Antibody Side Chains at the Surface of a TUDOR Domain

A tryptophan, followed by a short glycine-asparagine loop and neighboured by basic side chains, marks this site on our target, the hypervirulence associated protein TUDOR domain-containing protein.

The target sequence: MSAKFGKGSKVEWDWGNGTGTGKVAESFTSDVTRTIKGKEIKRKASDDEPAYLIEQEDGDRVLKSHSELRKAS

The starting antibody Fv: VH: EVQLVESGGGLVQPGRSLRLSCAASGFTFSSHIMNWVRQAPGKGLEWVSGISSNGSYTSYADSVQGRFTISRDNGKNSLYLQMNSLRAEDTALYFCAKFGGGSPNKEYEDVWGQGTMVTVSS VL: QSELTQPRSVSGSPGQSVTISCTGSSSNVRYFSYVHWYQQHPGKAPKLLISGKGTRASGVPDRFSGSKSGNTASLTISGLQAEDEADYYCQSVDHSLDILVFGTGTDVTVL

Predicted starting complex, target first:
């Protein structure tokens, strides 16, 4: 069972062979779409599986589902 | 022995479809993000698509978006690439890959298949 | 539209050092937090040399090292040997777009 992440939580995730890190800026309990670098990025979301908009150190935005994230150390 | 084995390549005409398969063994397939990478003859590596460990999220290179579909069957330790509306520029050796990010843990080491050749030509 | 640019070719004599650059656009600085390096001999699948965190992969000699400065990652091969003649690719992830990006590739020749 994973606790939901609040605004400001430091989180990390994997994609391919990279690990990203950032801070939660916003959470969603319904499906979300954001335009990032000119491309529509989508995540499904629910109360049990929220999605999060995450801001990386350089200001880049990342959209991830709850199951894709872990708390950063 | 950790292994990825691709199959399903061949010679096809433009506009047709192929389905590639990748059989995995020797590691916990369902725990890993999986990828397709291709290499046109004499050219560099191009990432094609990736799929999350449970299959809930997929991503594609712009060059194949809307034409290719990645999928997985964790019960069969298998990864797939459905390639529709094939074009001459899709001609390449297609690798199935698990990226481990350099971990010393054998479960998280990079594993590449031998590749399966797709030739799209009239 | 992410891109990692490498020199087309680099050469050196046995025992010398060569350095391969890998440069992202200025808008893609984030890529270079985790730049991986791959070696590919003709007819073979790529082999990981250096992980994005700078760790050499298992069995990779310590003459291979990676570094990063600004928007450029570099692979240095010191003590160049004949078996180092191969193609080399940098590779990173654009987490905003959920894509992996390989560099354009560098052909290393041992003279």
């Amino acid at each position: 069972m994973s606790a939901k992440f609040g605004k400001g939580s430091k989180v990390e995730w994997d994609w391919g062979n990279g690990t990203g890190t950032g801070k939660v800026a916003e959470s969603f309990t319904s499906d979300v779409t954001r335009t990032i670098k000119g491309k529509e990025i989508k995540r499904k979301a629910s109360d049990d599986e929220p999605a999060y908009l995450i801001e990386q150190e350089d200001g880049d935005r990342v959209l991830k589902s709850h199951s894709e994230l872990r708390k950063a150390s | 022995e950790v292994q990825l084995v691709e199959s399903g390549g061949g010679l096809v005409q433009p506009g047709r479809s192929l389905r590639l398969s990748c059989a995995a063994s020797g590691f916990t397939f369902s725990s890993h993000i999986m990828n397709w990478v291709r290499q046109a003859p004499g050219k560099g590596l191009e990432w094609v698509s990736g799929i999350s460990s449970n299959g809930s999220y997929t991503s594609y290179a712009d060059s194949v978006q809307g034409r290719f579909t990645i999928s997985r069957d964790n019960g069969k330790n298998s990864l797939y690439l459905q390639m529709n509306s094939l074009r001459a520029e899709d001609t390449a050796l297609y690798f199935c890959a698990k990226f481990g990010g350099g971990s010393p843990n054998k479960e998280y080491e990079d594993v590449w298949g031998q590749g399966t050749m797709v030739t799209v030509s009239s | 539209q992410s891109e990692l640019t490498q020199p087309r070719s680099v050469s050196g004599s046995p025992g010398q050092s060569v350095t391969i650059s890998c440069t992202g656009s200025s808008s893609n600085v984030r890529y270079f937090s985790y730049v991986h390096w791959y070696q590919q001999h003709p007819g073979k699948a790529p082999k990981l040399l250096i992980s994005g965190k700078g760790t050499r992969a298992s069995g990779v000699p310590d003459r291979f090292s990676g570094s990063k400065s600004g928007n450029t990652a570099s692979l240095t091969i010191s003590g160049l040997q004949a078996e180092d003649e191969a193609d080399y690719y940098c590779q990173s992830v654009d987490h905003s777009l959920d894509i992996l990006v390989f560099g354009t590739g560098t052909d290393v020749t041992v003279l």

That tryptophan is Trp15, and the loop is Gly16 and Asn17. Numbering runs sequentially along each chain, with no antibody scheme. Antibody residues are called heavy-chain or light-chain; all others are the target's. Every structure and outcome here is computed, not measured. Each candidate adds a mutation to the template, the best design so far.

Judged against the template, light-chain glutamine 91 to leucine confers diminished predicted binding. This CDR-L3 glutamine hydrogen bonds to Asn17. Leucine rests against Asn17 and bonds through its backbone, but its side chain is nonpolar, which probably suits the asparagine less well.

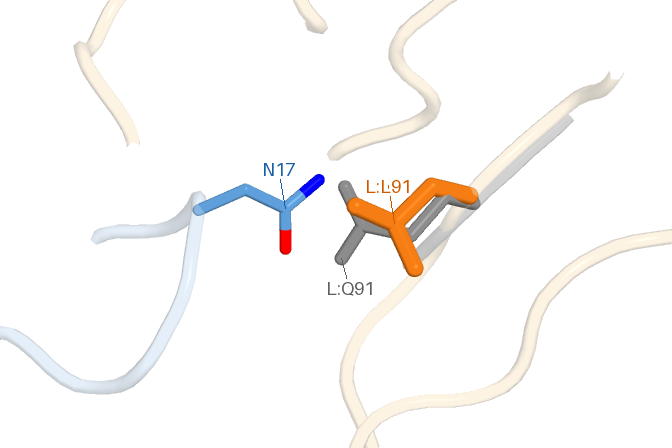
Light-chain glutamine 91 (gray) to leucine (orange), with target Asn17 (blue). In every panel, a dashed line is a polar contact in that particular model; some don't hold up in repeat predictions, and the text doesn't count them.

Heavy-chain phenylalanine 99 to threonine is predicted to leave an equally good binder. Both side chains lie against Asn17 from CDR-H3, so the ring seems dispensable, even though light-chain Leu100 loses touch with Gly16. The template stays.

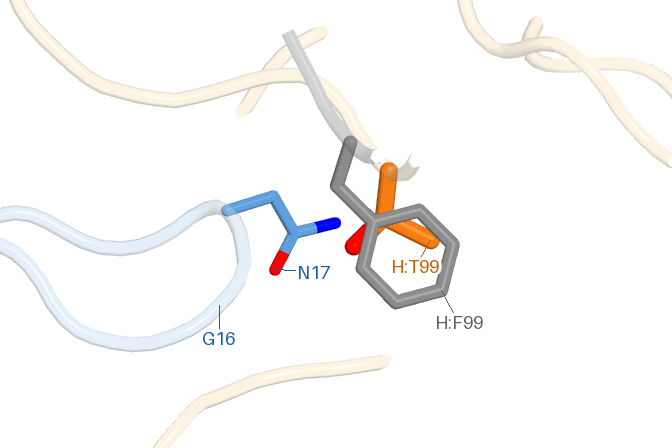
Heavy-chain phenylalanine 99 to threonine, beside target Gly16 and Asn17.

We expect light-chain aspartate 98 to lysine to weaken binding greatly. This CDR-L3 aspartate forms salt bridges with Arg43 and Lys64, and its backbone hydrogen bonds to Trp15. Lysine plausibly repels those basic residues, but the candidate cannot be placed reliably, so its contacts are unknown.

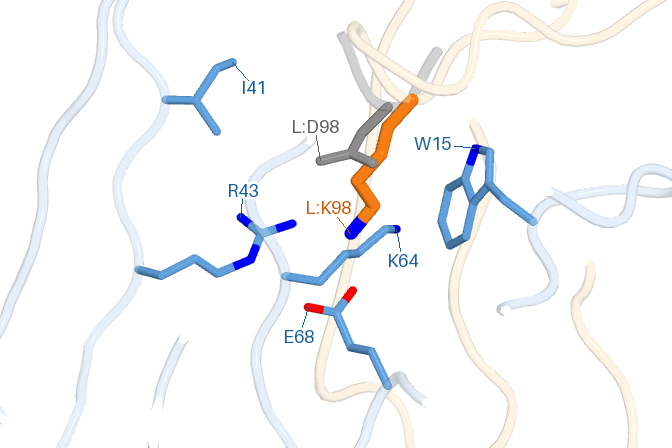
Light-chain aspartate 98 to lysine, near target Trp15, Arg43 and Lys64.

Compared with the template, heavy-chain tyrosine 57 to phenylalanine improves predicted binding. The CDR-H2 ring still meets Trp15 and Arg43, but gives up its hydrogen bond to Arg43. Elsewhere, light-chain His36 gains a hydrogen bond to Asn17, while light-chain Val93 and Asp98 lose packing against Trp15. Perhaps the hydroxyl costs more to strip of water than its bond repays. This candidate becomes the template.

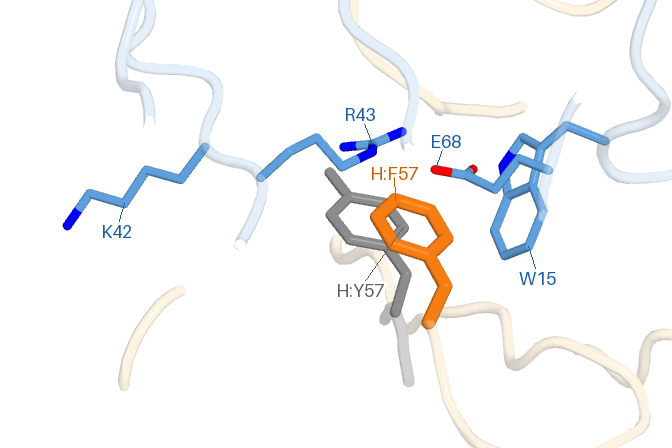
Heavy-chain tyrosine 57 to phenylalanine, with target Trp15 and Arg43.

Light-chain serine 96 to glutamine leaves modelled affinity about the same. In CDR-L3, serine touches Lys37 and hydrogen bonds to the Arg61 backbone. Glutamine keeps these contacts, reaches Ile36 and bonds to Asp60. The cost of ordering a longer side chain may cancel the gains, and the mutation is not kept.

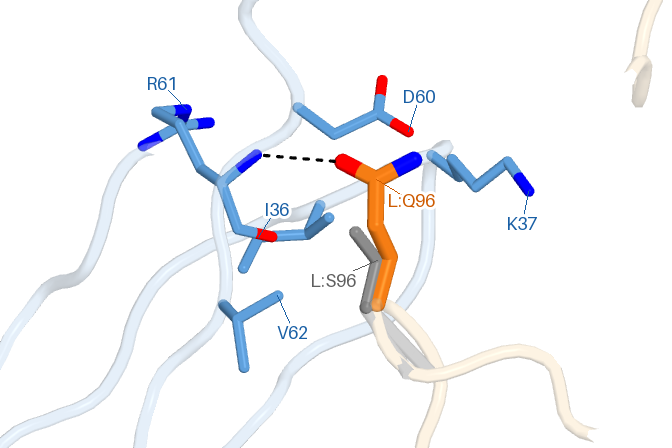
Light-chain serine 96 to glutamine, among target Ile36, Lys37, Asp60 and Arg61.

Heavy-chain serine 59 to methionine is expected to weaken binding. Either residue touches Trp15 from CDR-H2, and light-chain Val93 and Asp98 even regain their packing there. The contacts do not explain the loss.

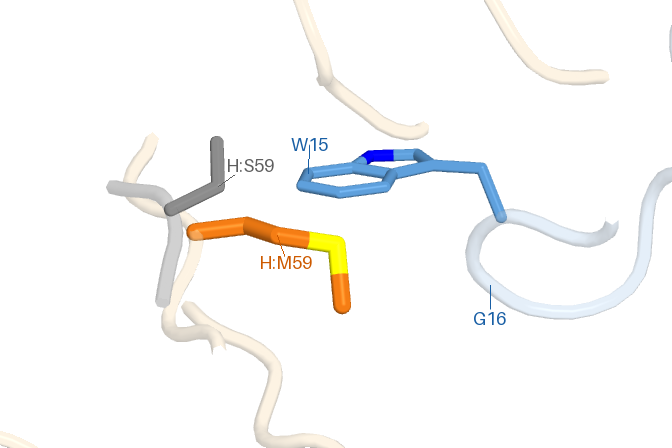
Heavy-chain serine 59 to methionine, beside target Trp15 and Gly16.

Against the template, light-chain serine 96 to methionine confers essentially no change in predicted binding. Methionine keeps Lys37 and trades the bond to the Arg61 backbone for contact with Ile36 and Asp60, apparently an even exchange. Serine remains.

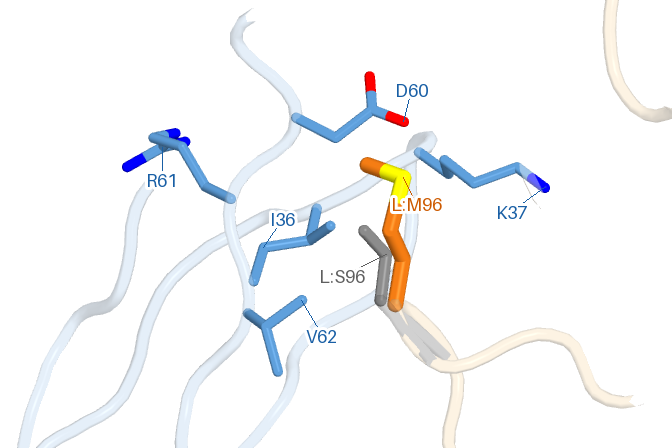
Light-chain serine 96 to methionine, with target Ile36, Lys37, Asp60 and Arg61.

Light-chain histidine 95 to leucine leaves a much weaker predicted binder. This CDR-L3 histidine hydrogen bonds to Trp13 and lies across Trp13, Gly18, Thr19 and Gly20. Leucine covers the same residues, now bonding to Trp13 through its backbone, and light-chain Ser96 loses its bond to Arg61. A flat, polar ring probably fits this glycine-rich strand better than a branched hydrocarbon.

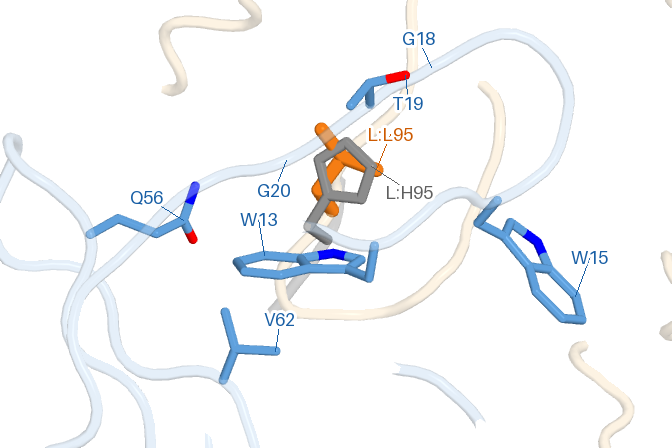
Light-chain histidine 95 to leucine, with target Trp13, Gly18, Thr19 and Gly20.

We expect light-chain isoleucine 99 to phenylalanine to weaken binding. The CDR-L3 isoleucine only grazes Trp15, whereas phenylalanine leans on Lys39, and further contacts appear elsewhere. These gains leave the result unexplained, though the ring might strain the loop.

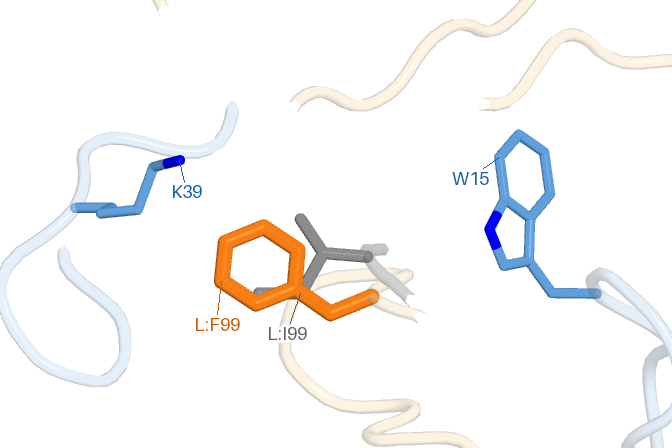
Light-chain isoleucine 99 to phenylalanine, near target Trp15 and Lys39.

Relative to the template, heavy-chain isoleucine 33 to leucine makes little difference to computed binding. Both touch Asp14 and Trp15 from CDR-H1, and leucine adds Gly16. Light-chain Tyr38 gains a bond to Asn17 while light-chain Ser96 loses its contacts. Similar aliphatic side chains seem interchangeable here, and isoleucine stays.

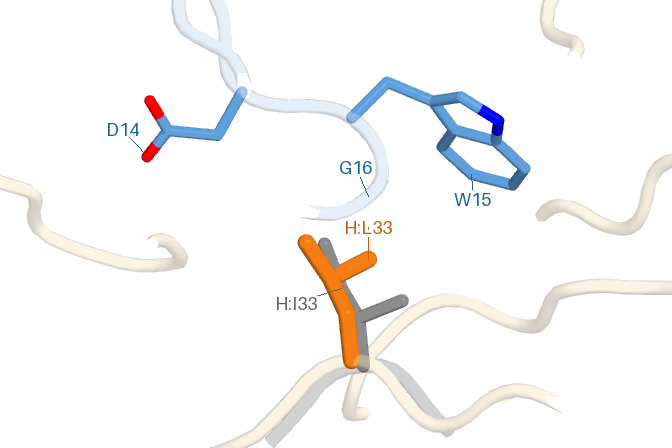
Heavy-chain isoleucine 33 to leucine, beside target Asp14, Trp15 and Gly16.

Light-chain serine 96 to histidine is modelled as a far weaker binder. Histidine presses against Ile36, Lys37, Asp60, Arg61 and Val62, and hydrogen bonds to Gln56 instead of the Arg61 backbone. Methionine loses that backbone bond harmlessly, so the likelier problem is a rigid ring where flexible chains can adapt.

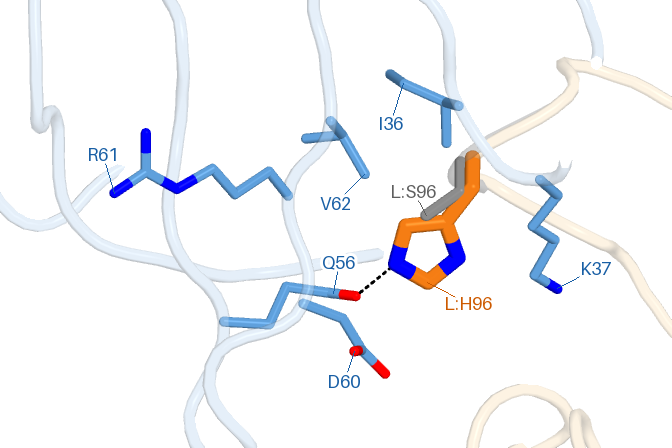
Light-chain serine 96 to histidine, among target Ile36, Lys37, Gln56, Asp60, Arg61 and Val62.

The prediction is that heavy-chain phenylalanine 57 to glutamate weakens binding. Glutamate still touches Trp15 and Arg43, adding a salt bridge to Arg43 and a hydrogen bond to Ser65, but it also sits close to Glu68. That repulsion, with the loss of the ring, may outweigh the new bonds.

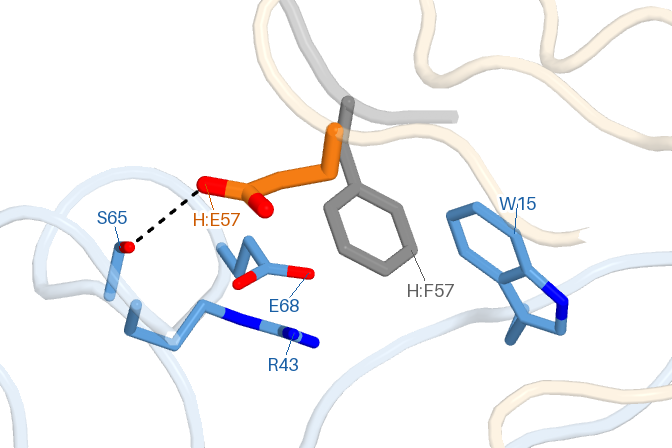
Heavy-chain phenylalanine 57 to glutamate, with target Trp15, Arg43, Ser65 and Glu68.

Judged against the template, heavy-chain isoleucine 33 to tyrosine diminishes predicted binding. Tyrosine keeps Trp15 but exchanges Asp14 for Gly16, which light-chain Leu100 no longer touches. Since leucine is tolerated, the larger, polar ring probably fits poorly.

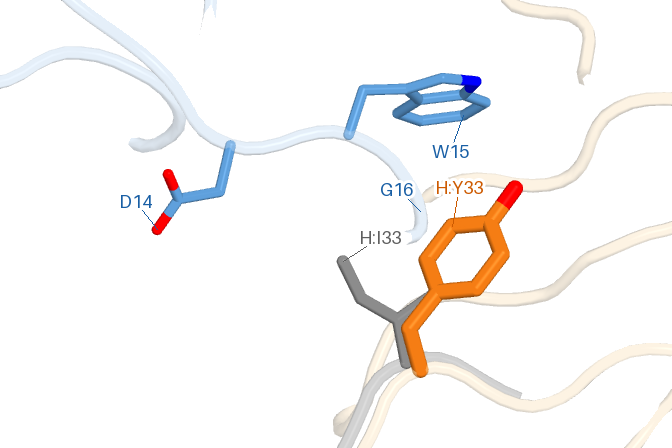
Heavy-chain isoleucine 33 to tyrosine, near target Asp14, Trp15 and Gly16.

Heavy-chain phenylalanine 99 to aspartate leaves a much weaker binder in the model. Where phenylalanine simply rests on Asn17, aspartate hydrogen bonds to the backbone of Gly16 and Asn17. The surrounding network rearranges: light-chain His36 and Gln91 lose bonds to Asn17, while light-chain Tyr38 and heavy-chain Gly100 gain them. Because threonine is tolerated, burying a charge is a likelier cause than losing the ring.

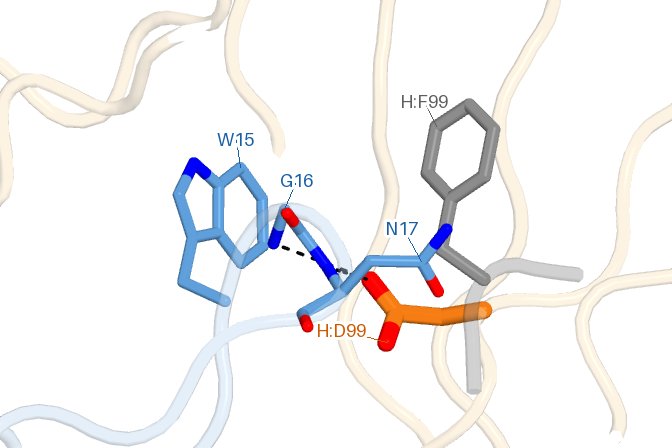
Heavy-chain phenylalanine 99 to aspartate, with the old binder laid onto the new pose beside target Trp15, Gly16 and Asn17.

We expect light-chain aspartate 98 to methionine to strengthen binding. Methionine keeps the backbone hydrogen bond to Trp15 and packs against that residue, giving up the salt bridges to Arg43 and Lys64. Heavy-chain Phe57 shifts from Trp15 toward Ser65 and Glu68, and heavy-chain Asp62 loses its salt bridge to Lys39. Nonpolar contact with tryptophan may be worth more than the ion pairs, and methionine avoids the positive charge of lysine. This candidate becomes the template.

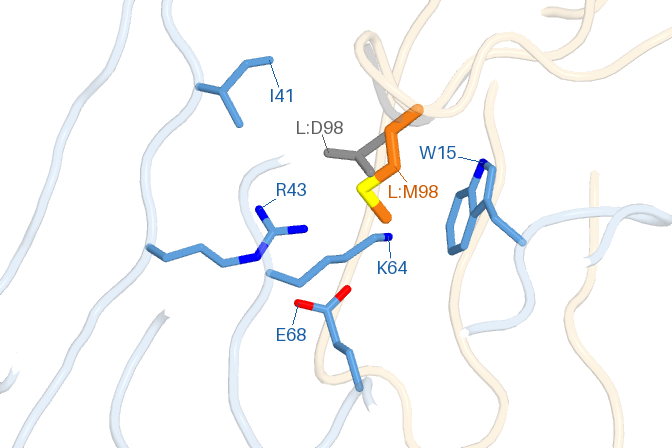
Light-chain aspartate 98 to methionine, near target Trp15, Arg43 and Lys64.

The best design therefore carries heavy-chain tyrosine 57 to phenylalanine and light-chain aspartate 98 to methionine. It is predicted to bind far better than the start, and its interface is modelled with confidence.

Its sequence: VH: EVQLVESGGGLVQPGRSLRLSCAASGFTFSSHIMNWVRQAPGKGLEWVSGISSNGSFTSYADSVQGRFTISRDNGKNSLYLQMNSLRAEDTALYFCAKFGGGSPNKEYEDVWGQGTMVTVSS VL: QSELTQPRSVSGSPGQSVTISCTGSSSNVRYFSYVHWYQQHPGKAPKLLISGKGTRASGVPDRFSGSKSGNTASLTISGLQAEDEADYYCQSVDHSLMILVFGTGTDVTVL

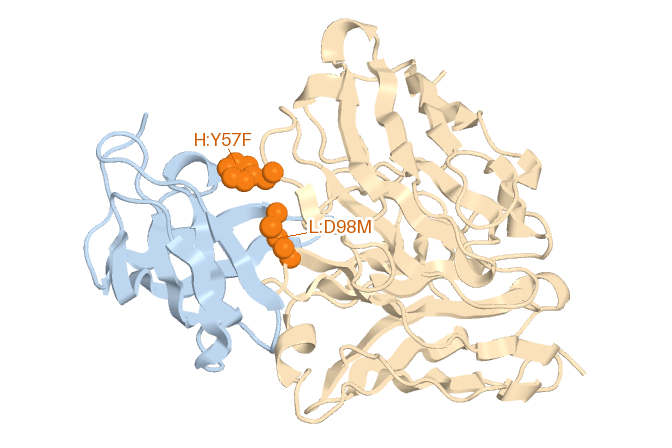
The whole final complex, target pale blue and binder pale orange, with the side chains that differ from the start as orange spheres.

What does this target want? Around Trp15 and Arg43, the predictions favor uncharged side chains of suitable size: methionine at light-chain 98, phenylalanine at heavy-chain 57, isoleucine or leucine at heavy-chain 33, and a small serine at heavy-chain 59. Around Asn17, they favor hydrogen bonding from light-chain Gln91, joined in the model by light-chain His36 and Tyr38, with a neutral residue at heavy-chain 99. Over Trp13 and the glycine-rich strand, they favor histidine at light-chain 95.

The predictions argue against positive charge at light-chain 98, negative charge at heavy-chain 57 or 99, and rings at heavy-chain 33 or light-chain 96 and 99. They favor a good match of shape and charge over simply adding contacts.